Client: What surface does this minibinder cover on its target, a DUF3455 domain-containing protein?

Target: MRKLLGIVAAMMCSCAAFGQDATTPPANEHVVLTVQGRGVQIYSCTKTPTAAAWVFVAPAARLFDKDGLEVGTHGDGPVWHLQDGSSVVGQVIAKAPSPDAGAVPWLLLKVASRSGAGSMDAVDLVRRSATKGGVAPGGACDVGALTSVPYEATYTFYSSK

Starting binder: NEAREELRRLMREYIEKFKKGELSKEEVRERMEDFLEALGLDDDPSLLEAFLDDLEEFLDEFKENKISKEEVVKNMDDMFEFMRKQSDKPQY

Here is the predicted structure of the unmutated complex.
């Protein structure tokens, strides 16, 4: 009942939102920078209440511009550091499943803090999209083990200013 | 909190049906997978798999009288809460 009513309302409001997902930034945001991230998602085999499982620890990725030039890094925080000296720390506010099976979800993050001066100065949102890989392996794991799972993603940085 | 109460209710129902032979272990797994997917707890497939594998193991132990129904419920409720907390910190 609610889903059917929501579908009717969504169709009237969401004709412009078809092809959109929970990670789509608000319309008043414009792109500042787009980079390609390539690296790993790091997991630790951690004791759970019932057994053990791979638990996410941190990303470790290099960031490349449209010409394939390395322009920064992405690490725990989550933080994006650019070679121009500017950086942002994000906080996840939305996620959506990746269309690519076995890929980490798409994300929208608000900027929680900034440092340095450069391209990131006006950035207030980050989107991770077009993800590939990065999901922990299935099956049993030995507590204390670490694994690094290759992933790729597009990171788009937005400003409302 | 409503989701934890619903988990416990479904778990007790499915364990009773499993005990009576009305549901197989595999059918209990599938129903719990559907419940977790409806809650959006399927975006970490390895944690989802861990939950479901542990459930099957505890159902076996329950059938062998090694643990009680309420012990299975408690273990799976604790694992459910762990999964929900991990879902608040997705892979970034």
């Amino acid at each position: 009942m609610r889903k059917l009513l929501g579908i009717v309302a969504a169709m009237m409001c969401s004709c412009a939102a078809f092809g959109q997902d929970a990670t789509t930034p608000p319309a008043n945001e414009h792109v500042v920078l787009t980079v390609q991230g390539r690296g790993v998602q790091i997991y630790s085999c951690t004791k759970t209440p019932t057994a053990a499982a791979w638990v996410f620890v941190a990303p470790a990725a290099r960031l490349f511009d449209k010409d394939g030039l390395e322009v920064g890094t992405h690490g725990d925080g989550p933080v994006w550091h650019l070679q121009d000296g500017s950086s942002v720390v994000g906080q996840v506010i939305a996620k959506a499943p990746s269309p690519d099976a076995g890929a980490v979800p798409w994300l929208l993050l608000k900027v929680a803090s900034r440092s340095g001066a450069g391209s990131m100065d006006a950035v207030d949102l980050v989107r991770r999209s077009a993800t590939k890989g990065g999901v922990a392996p299935g099956g049993a794991c030995d507590v204390g083990a670490l694994t690094s799972v290759p992933y790729e993603a597009t990171y788009t940085f937005y400003s409302s200013k | 909190n409503e989701a934890r109460e619903e988990l416990r209710r479904l778990m007790r129902e499915y364990i009773e049906k499993f005990k009576k032979g009305e549901l197989s272990k595999e059918e209990v797994r599938e129903r719990m997978e559907d419940f977790l997917e409806a809650l959006g707890l399927d975006d970490d497939p390895s944690l989802l798999e861990a939950f479901l594998d542990d459930l099957e193991e505890f159902l076996d132990e329950f059938k062998e009288n090694k643990i009680s129904k309420e012990e299975v419920v408690k273990n799976m409720d604790d694992m459910f809460e762990f999964m929900r907390k991990q879902s608040d910190k997705p892979q970034y």

Consultant: It covers several strands and their neighbouring loops. Two binder helices meet the target loop T48, P49 and T50, while the binder's tail lies against target Y43, F56 and P78. All structures and outcomes here come from computation, not measurement.

Client: Binder D43 forms a salt bridge with target K95. Should the swap D43E bind worse than the reference, our best design so far?

Consultant: Yes, it is predicted to bind worse. No reliable pose emerges, so I can only infer that the longer acid fits this setting poorly.

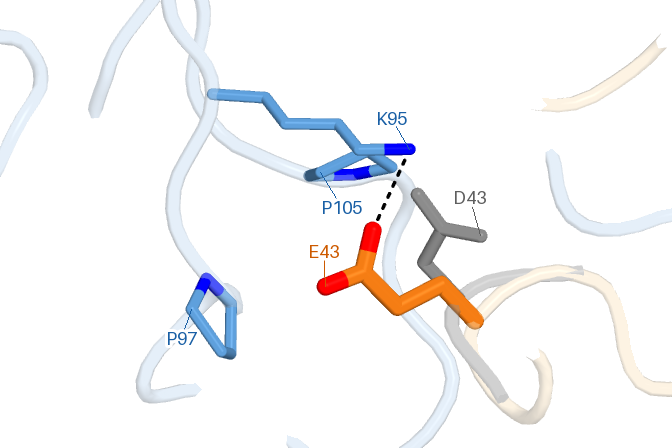
D43E near K95, P97 and P105, with the old side chain gray, the new one orange and target residues blue. Dashes in these pictures mark polar contacts in a single prediction; the text goes by what most predictions agree on, which may be fewer bonds.

Client: Binder P45, D54, D78 and Y92 touch target V135, T50, P49 and F56, respectively. Which way would P45F+D54N+D78Y+Y92I move binding?

Consultant: Downward, the prediction says. This candidate cannot be placed with confidence, and no single swap can take the blame.

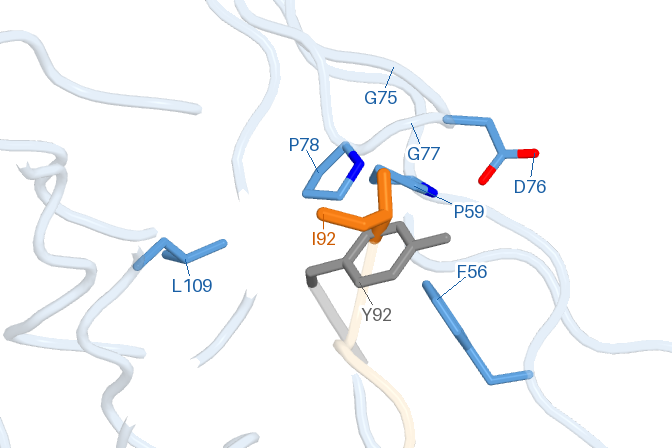
Y92I laid onto the earlier pose, near target F56, P59 and P78.

Client: Binder N75, in helix 4, only grazes target T50. Can I order N75L without losing binding?

Consultant: Yes, predicted binding improves, making this the reference. L75 brushes target P49 and T50. Leucine may suit their nonpolar parts or steady its own helix, though such light contacts explain little.

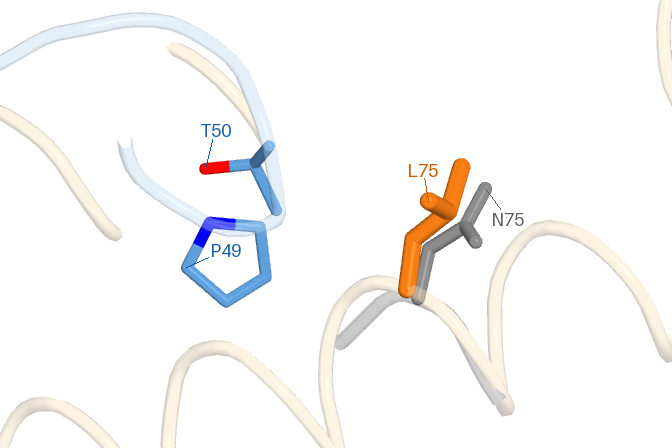
N75L beside target P49 and T50.

Client: Binder F82 rests against target T48, P49 and V55. Should F82L bind worse?

Consultant: Yes, far worse in the prediction, with no dependable pose. Leucine is still hydrophobic, so the ring's size and flat face probably matter.

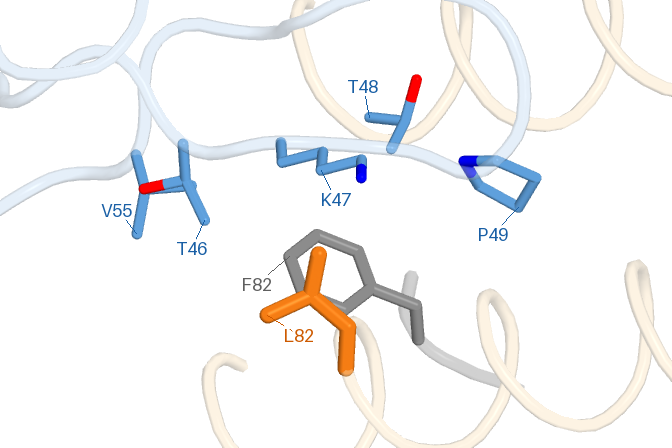
F82L near target T48, P49 and V55.

Client: In the tail, Q91 hydrogen-bonds to target Y43 and touches F56 and V104. Where would Q91P take binding?

Consultant: Sharply upward, as modelled, so it joins N75L in the reference. P91 lies against target Y43 and F56 and keeps a backbone hydrogen bond to R128. Elsewhere, binder D42 replaces D43 in the salt bridge to target K95. Proline may hold the tail in its bound shape, outweighing the lost bond to Y43.

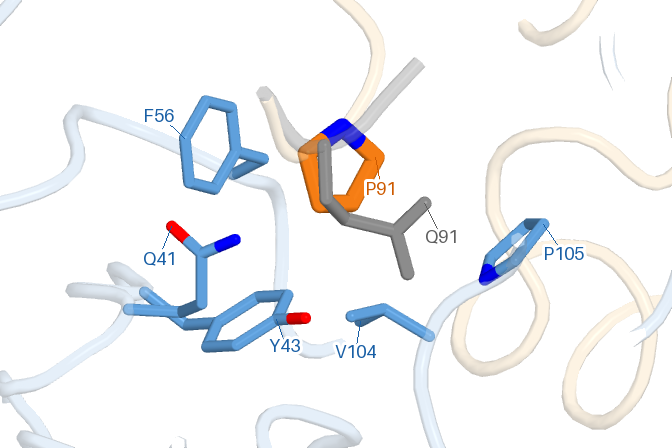
Q91P among target Y43, F56 and V104.

Client: Binder D78 leans on target P49. Is D78E safe to order?

Consultant: No, expected binding drops steeply. E78 still meets P49, while binder M76 loses contact with target T50. Those small changes hardly explain the size of the loss.

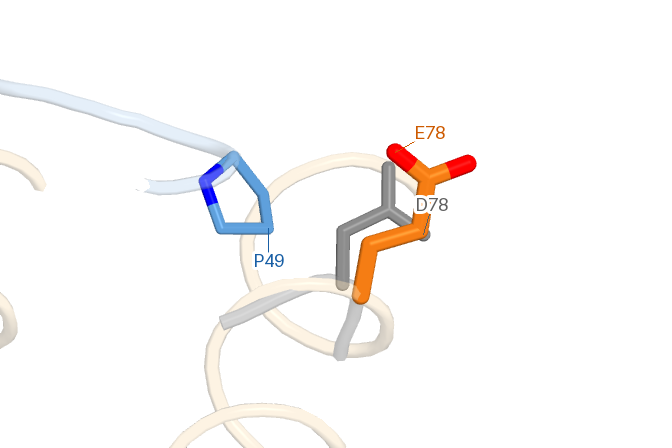
D78E beside target P49.

Client: Binder D54, in helix 3, touches and hydrogen-bonds to target T50. Should D54S bind worse?

Consultant: No, it is predicted to bind about the same, and the reference stays. S54 bonds to both the side chain and backbone of T50, suggesting that a small polar group serves without a charge.

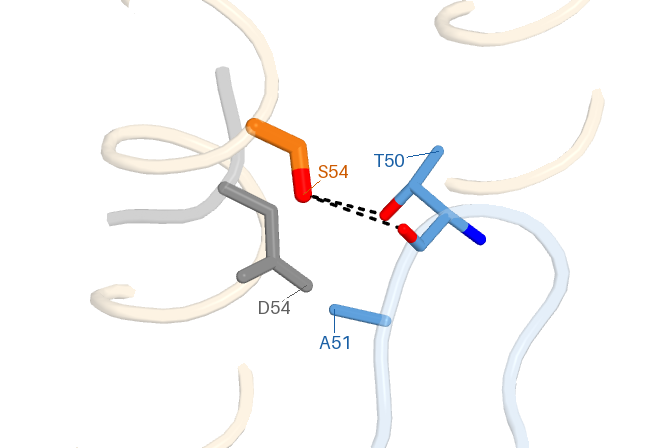
D54S beside target T50 and A51.

Client: Suppose the reference acquires D34E+D42W+L75V+M79N. Binder D34 grazes target R2, D42 pairs with K95, L75 brushes the T50 loop and M79 sits against it. Which way does binding go?

Consultant: Far downward, by prediction. W42 trades the salt bridge for contact with target K95, A96, P97 and P105. N79 hydrogen-bonds to target T50 but gives up T48 and P49. Losing methionine's nonpolar cover may hurt, though this candidate does not isolate that.

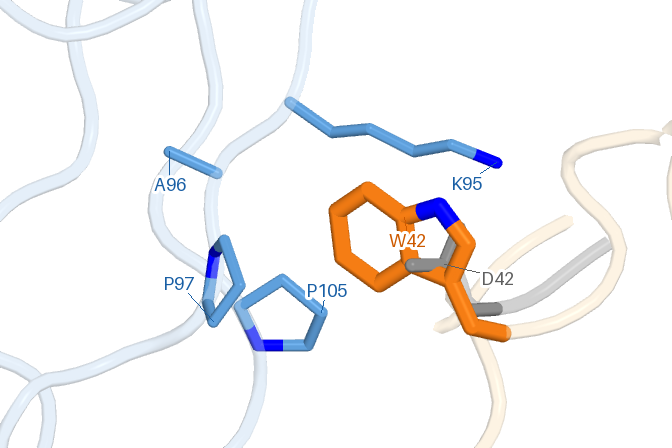
D42W near target K95, A96, P97 and P105.

Client: Can I order D42K+S46E+D78H+Y92H without worry? The original residues meet target K95, A136, P49 and the F56 region, respectively.

Consultant: No, computed binding falls a long way, and the pose is uncertain. Lysine could repel target K95 and histidine could underfill tyrosine's site, but the effects cannot be separated.

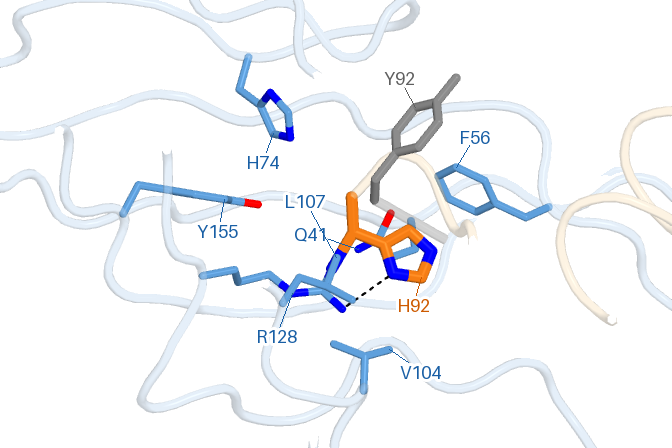
Y92H near target F56, H74, R128 and Y155.

Client: Binder Y92 nestles against target F56, P59, G77 and P78 and hydrogen-bonds to D76. Should Y92I alone bind worse?

Consultant: Yes, predicted binding is far weaker. I92 keeps the backbone bonds to target H74, R128 and Y155, but now touches P78, V92 and L107, losing the other contacts. Backbone anchoring apparently cannot make up for tyrosine's ring and hydroxyl.

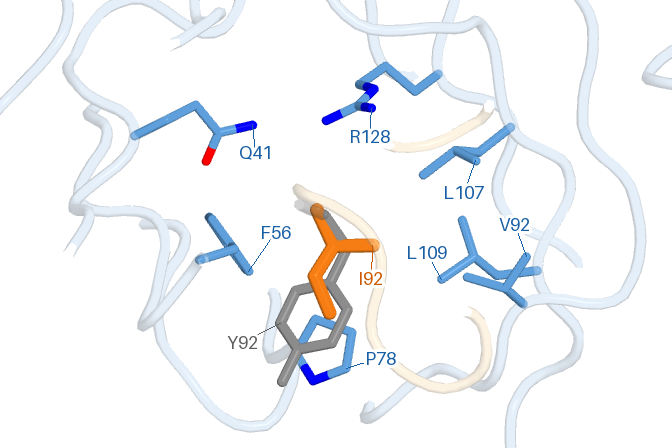
Y92I near target F56, P78, V92 and L107.

Client: Binder S46 bonds to target A136, L47 skims A53 and W54, and binder D54 and F82 hold the T50 loop. How would binding move with S46E+L47F+D54H+F82S?

Consultant: Steeply downward in the prediction, leaving no trustworthy pose. Removing the F82 ring is a plausible cause, given F82L, but the other swaps may contribute.

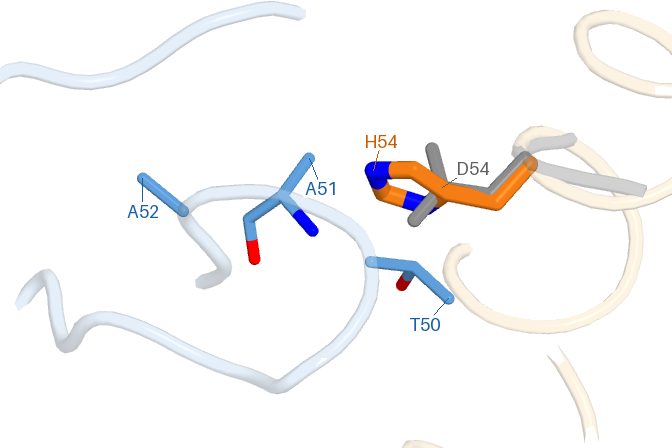
D54H laid onto the earlier pose, near target T50, A51 and A52.

Client: Is L47V+D54Y+D78Y+K89Y safe to order? Binder L47 skims target W54, D54 meets T50 and D78 meets P49. Binder K89 touches target F56, bonds to V57's backbone and pairs with D76.

Consultant: No, expect much weaker binding. The binder's placement is unresolved. Tyrosines might crowd the T50 loop, and K89Y removes the charge that complements target D76.

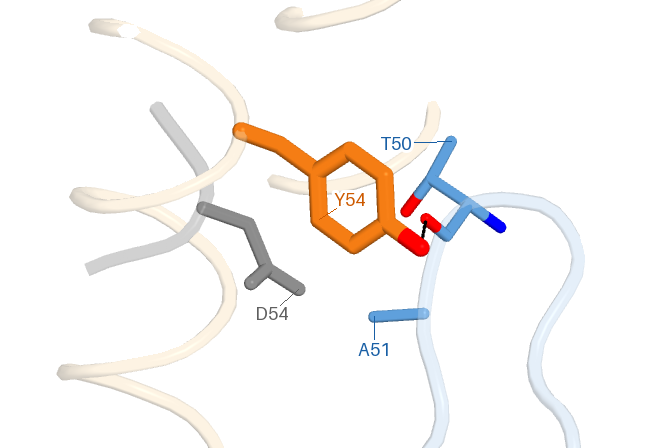
D54Y beside target T50 and A51.

Client: Binder P45, in helix 3, sits against target P105 and V135. Should P45K bind worse?

Consultant: Yes, far worse as modelled. K45 finds no lasting contact, and binder S46 moves from target A136 to W54. That nonpolar patch probably suits a compact ring better than a long, charged chain.

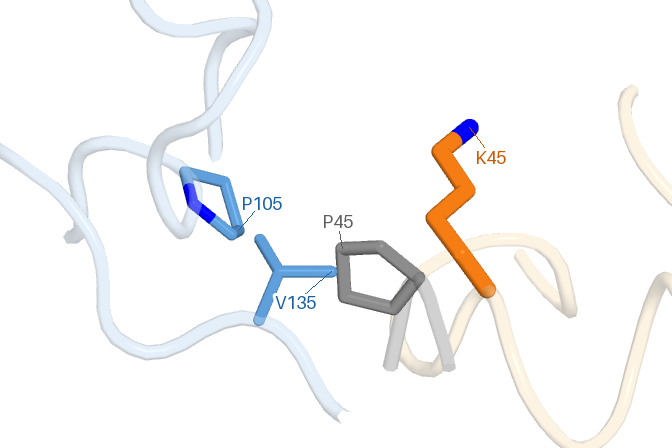
P45K near target P105 and V135.

Client: Which direction would D43E+E49D+D54S+E61K take us? Binder D43 touches target K95 and D54 bonds to T50, while binder E49 and E61 have no steady target partner.

Consultant: Upward in predicted binding, so this becomes the reference. The pose shifts: D49 bonds to the backbone of target G139, S54 keeps T50, and binder S46 and S87 gain bonds to target W54 and K95, respectively. E43 only grazes the target, and K61 makes no steady contact. The repositioning may explain the gain, but credit belongs to the set, especially as D43E alone is unfavorable in the starting design.

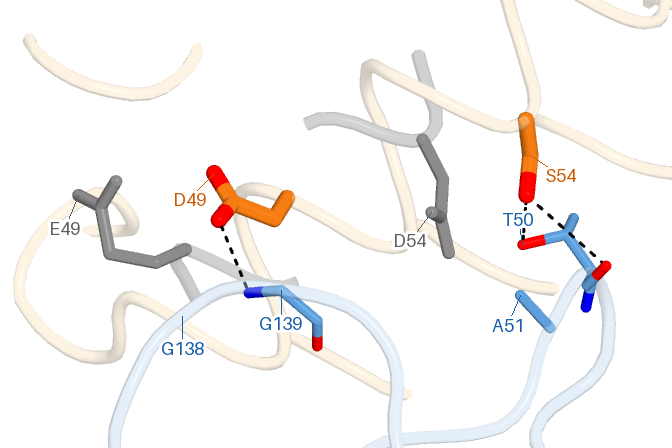
D54S and E49D with target T50, A51, G138 and G139.

Client: Binder D78 still leans on target P49. Can I order D78E on this reference without losing binding?

Consultant: Yes, predicted binding holds steady, though the reference keeps D78. E78 retains the P49 contact. The contrast with its earlier result suggests that tolerance depends on the surrounding sequence and pose.

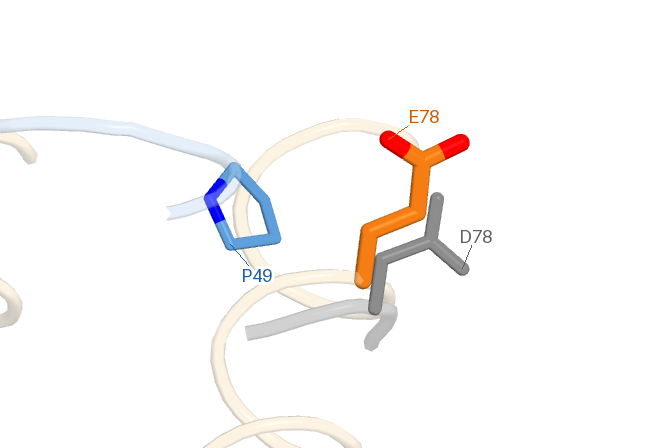
D78E next to target P49.

Client: Should A38V+E43Y+F58H+P91D bind worse? Binder A38 has no stable target contact, E43 grazes target P97 and V135, F58 touches T50, and P91 lies against Y43, F56 and V104.

Consultant: Yes, the computed loss is large. Binder Y43 gains contacts around target K95, but H58 leaves T50 and D91 sits close to target D76. Repulsion between those acids and lost nonpolar contact may both contribute.

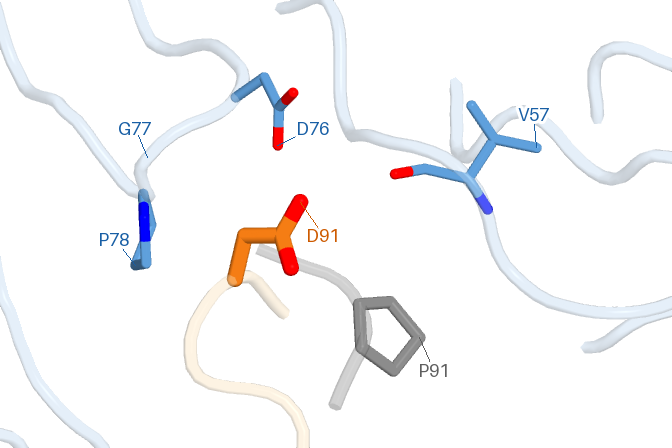
P91D near target V57, D76, G77 and P78, with the old binder laid onto the new pose.

Client: Binder S24 sits in a loop without steady target contact. Where would S24T move binding?

Consultant: Probably nowhere; the prediction is flat and the reference stays. T24 also finds no partner, as seems natural for a mild swap away from the interface.

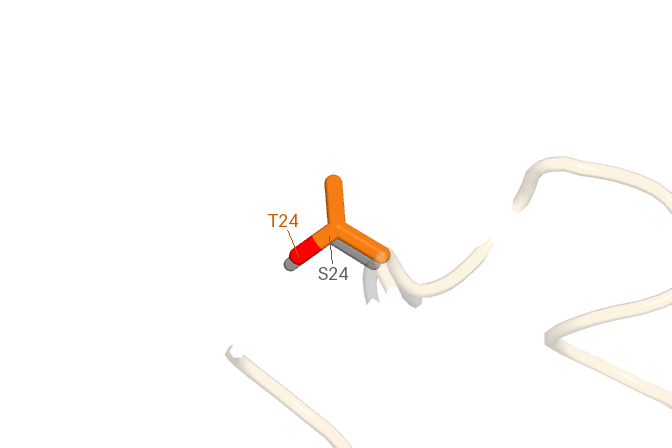
S24T, with no target residue close enough to draw.

Client: Which design is best overall?

Consultant: The one carrying D43E+E49D+D54S+E61K+N75L+Q91P. Its interface is confidently modelled, and it is predicted to bind far better than the start.

Final binder: NEAREELRRLMREYIEKFKKGELSKEEVRERMEDFLEALGLDEDPSLLDAFLDSLEEFLDKFKENKISKEEVVKLMDDMFEFMRKQSDKPPY

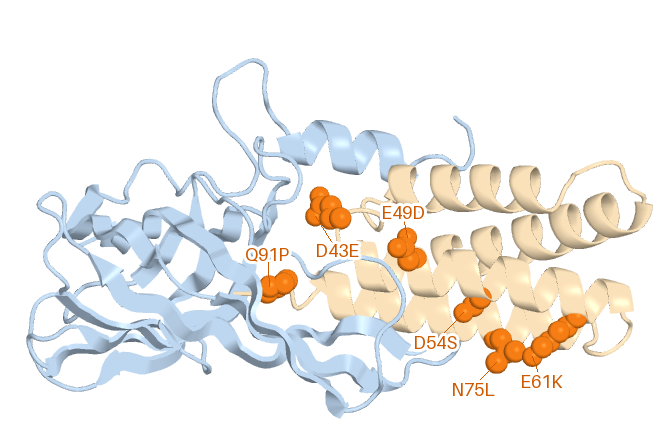
The final complex, with the target pale blue, the binder pale orange and side chains that differ from the start as orange spheres.

Client: So what does this target want from a binder?

Consultant: The predictions favor a tail with proline at 91, against target Y43 and F56, and tyrosine at 92, offering a ring to target F56 and P78 and a hydrogen bond to D76. Around the target's T50 loop, they favor aromatic F82 and leucine at 75, with nonpolar F58 and M79 alongside and a small hydrogen-bonding residue, aspartate or serine, at 54. Helix 3 does best with compact P45 against target V135, while binder S46 and D49 offer short polar groups to the target's backbone.

They argue against losing the ring at binder position 82 or 92 and against lysine at 45. Less certainly, since these come in groups, they disfavor an acid at 91, bulky residues at 54 and 78, and losing the charge at 89. Even aspartate to glutamate, at 43 or 78, needs judging afresh in each design.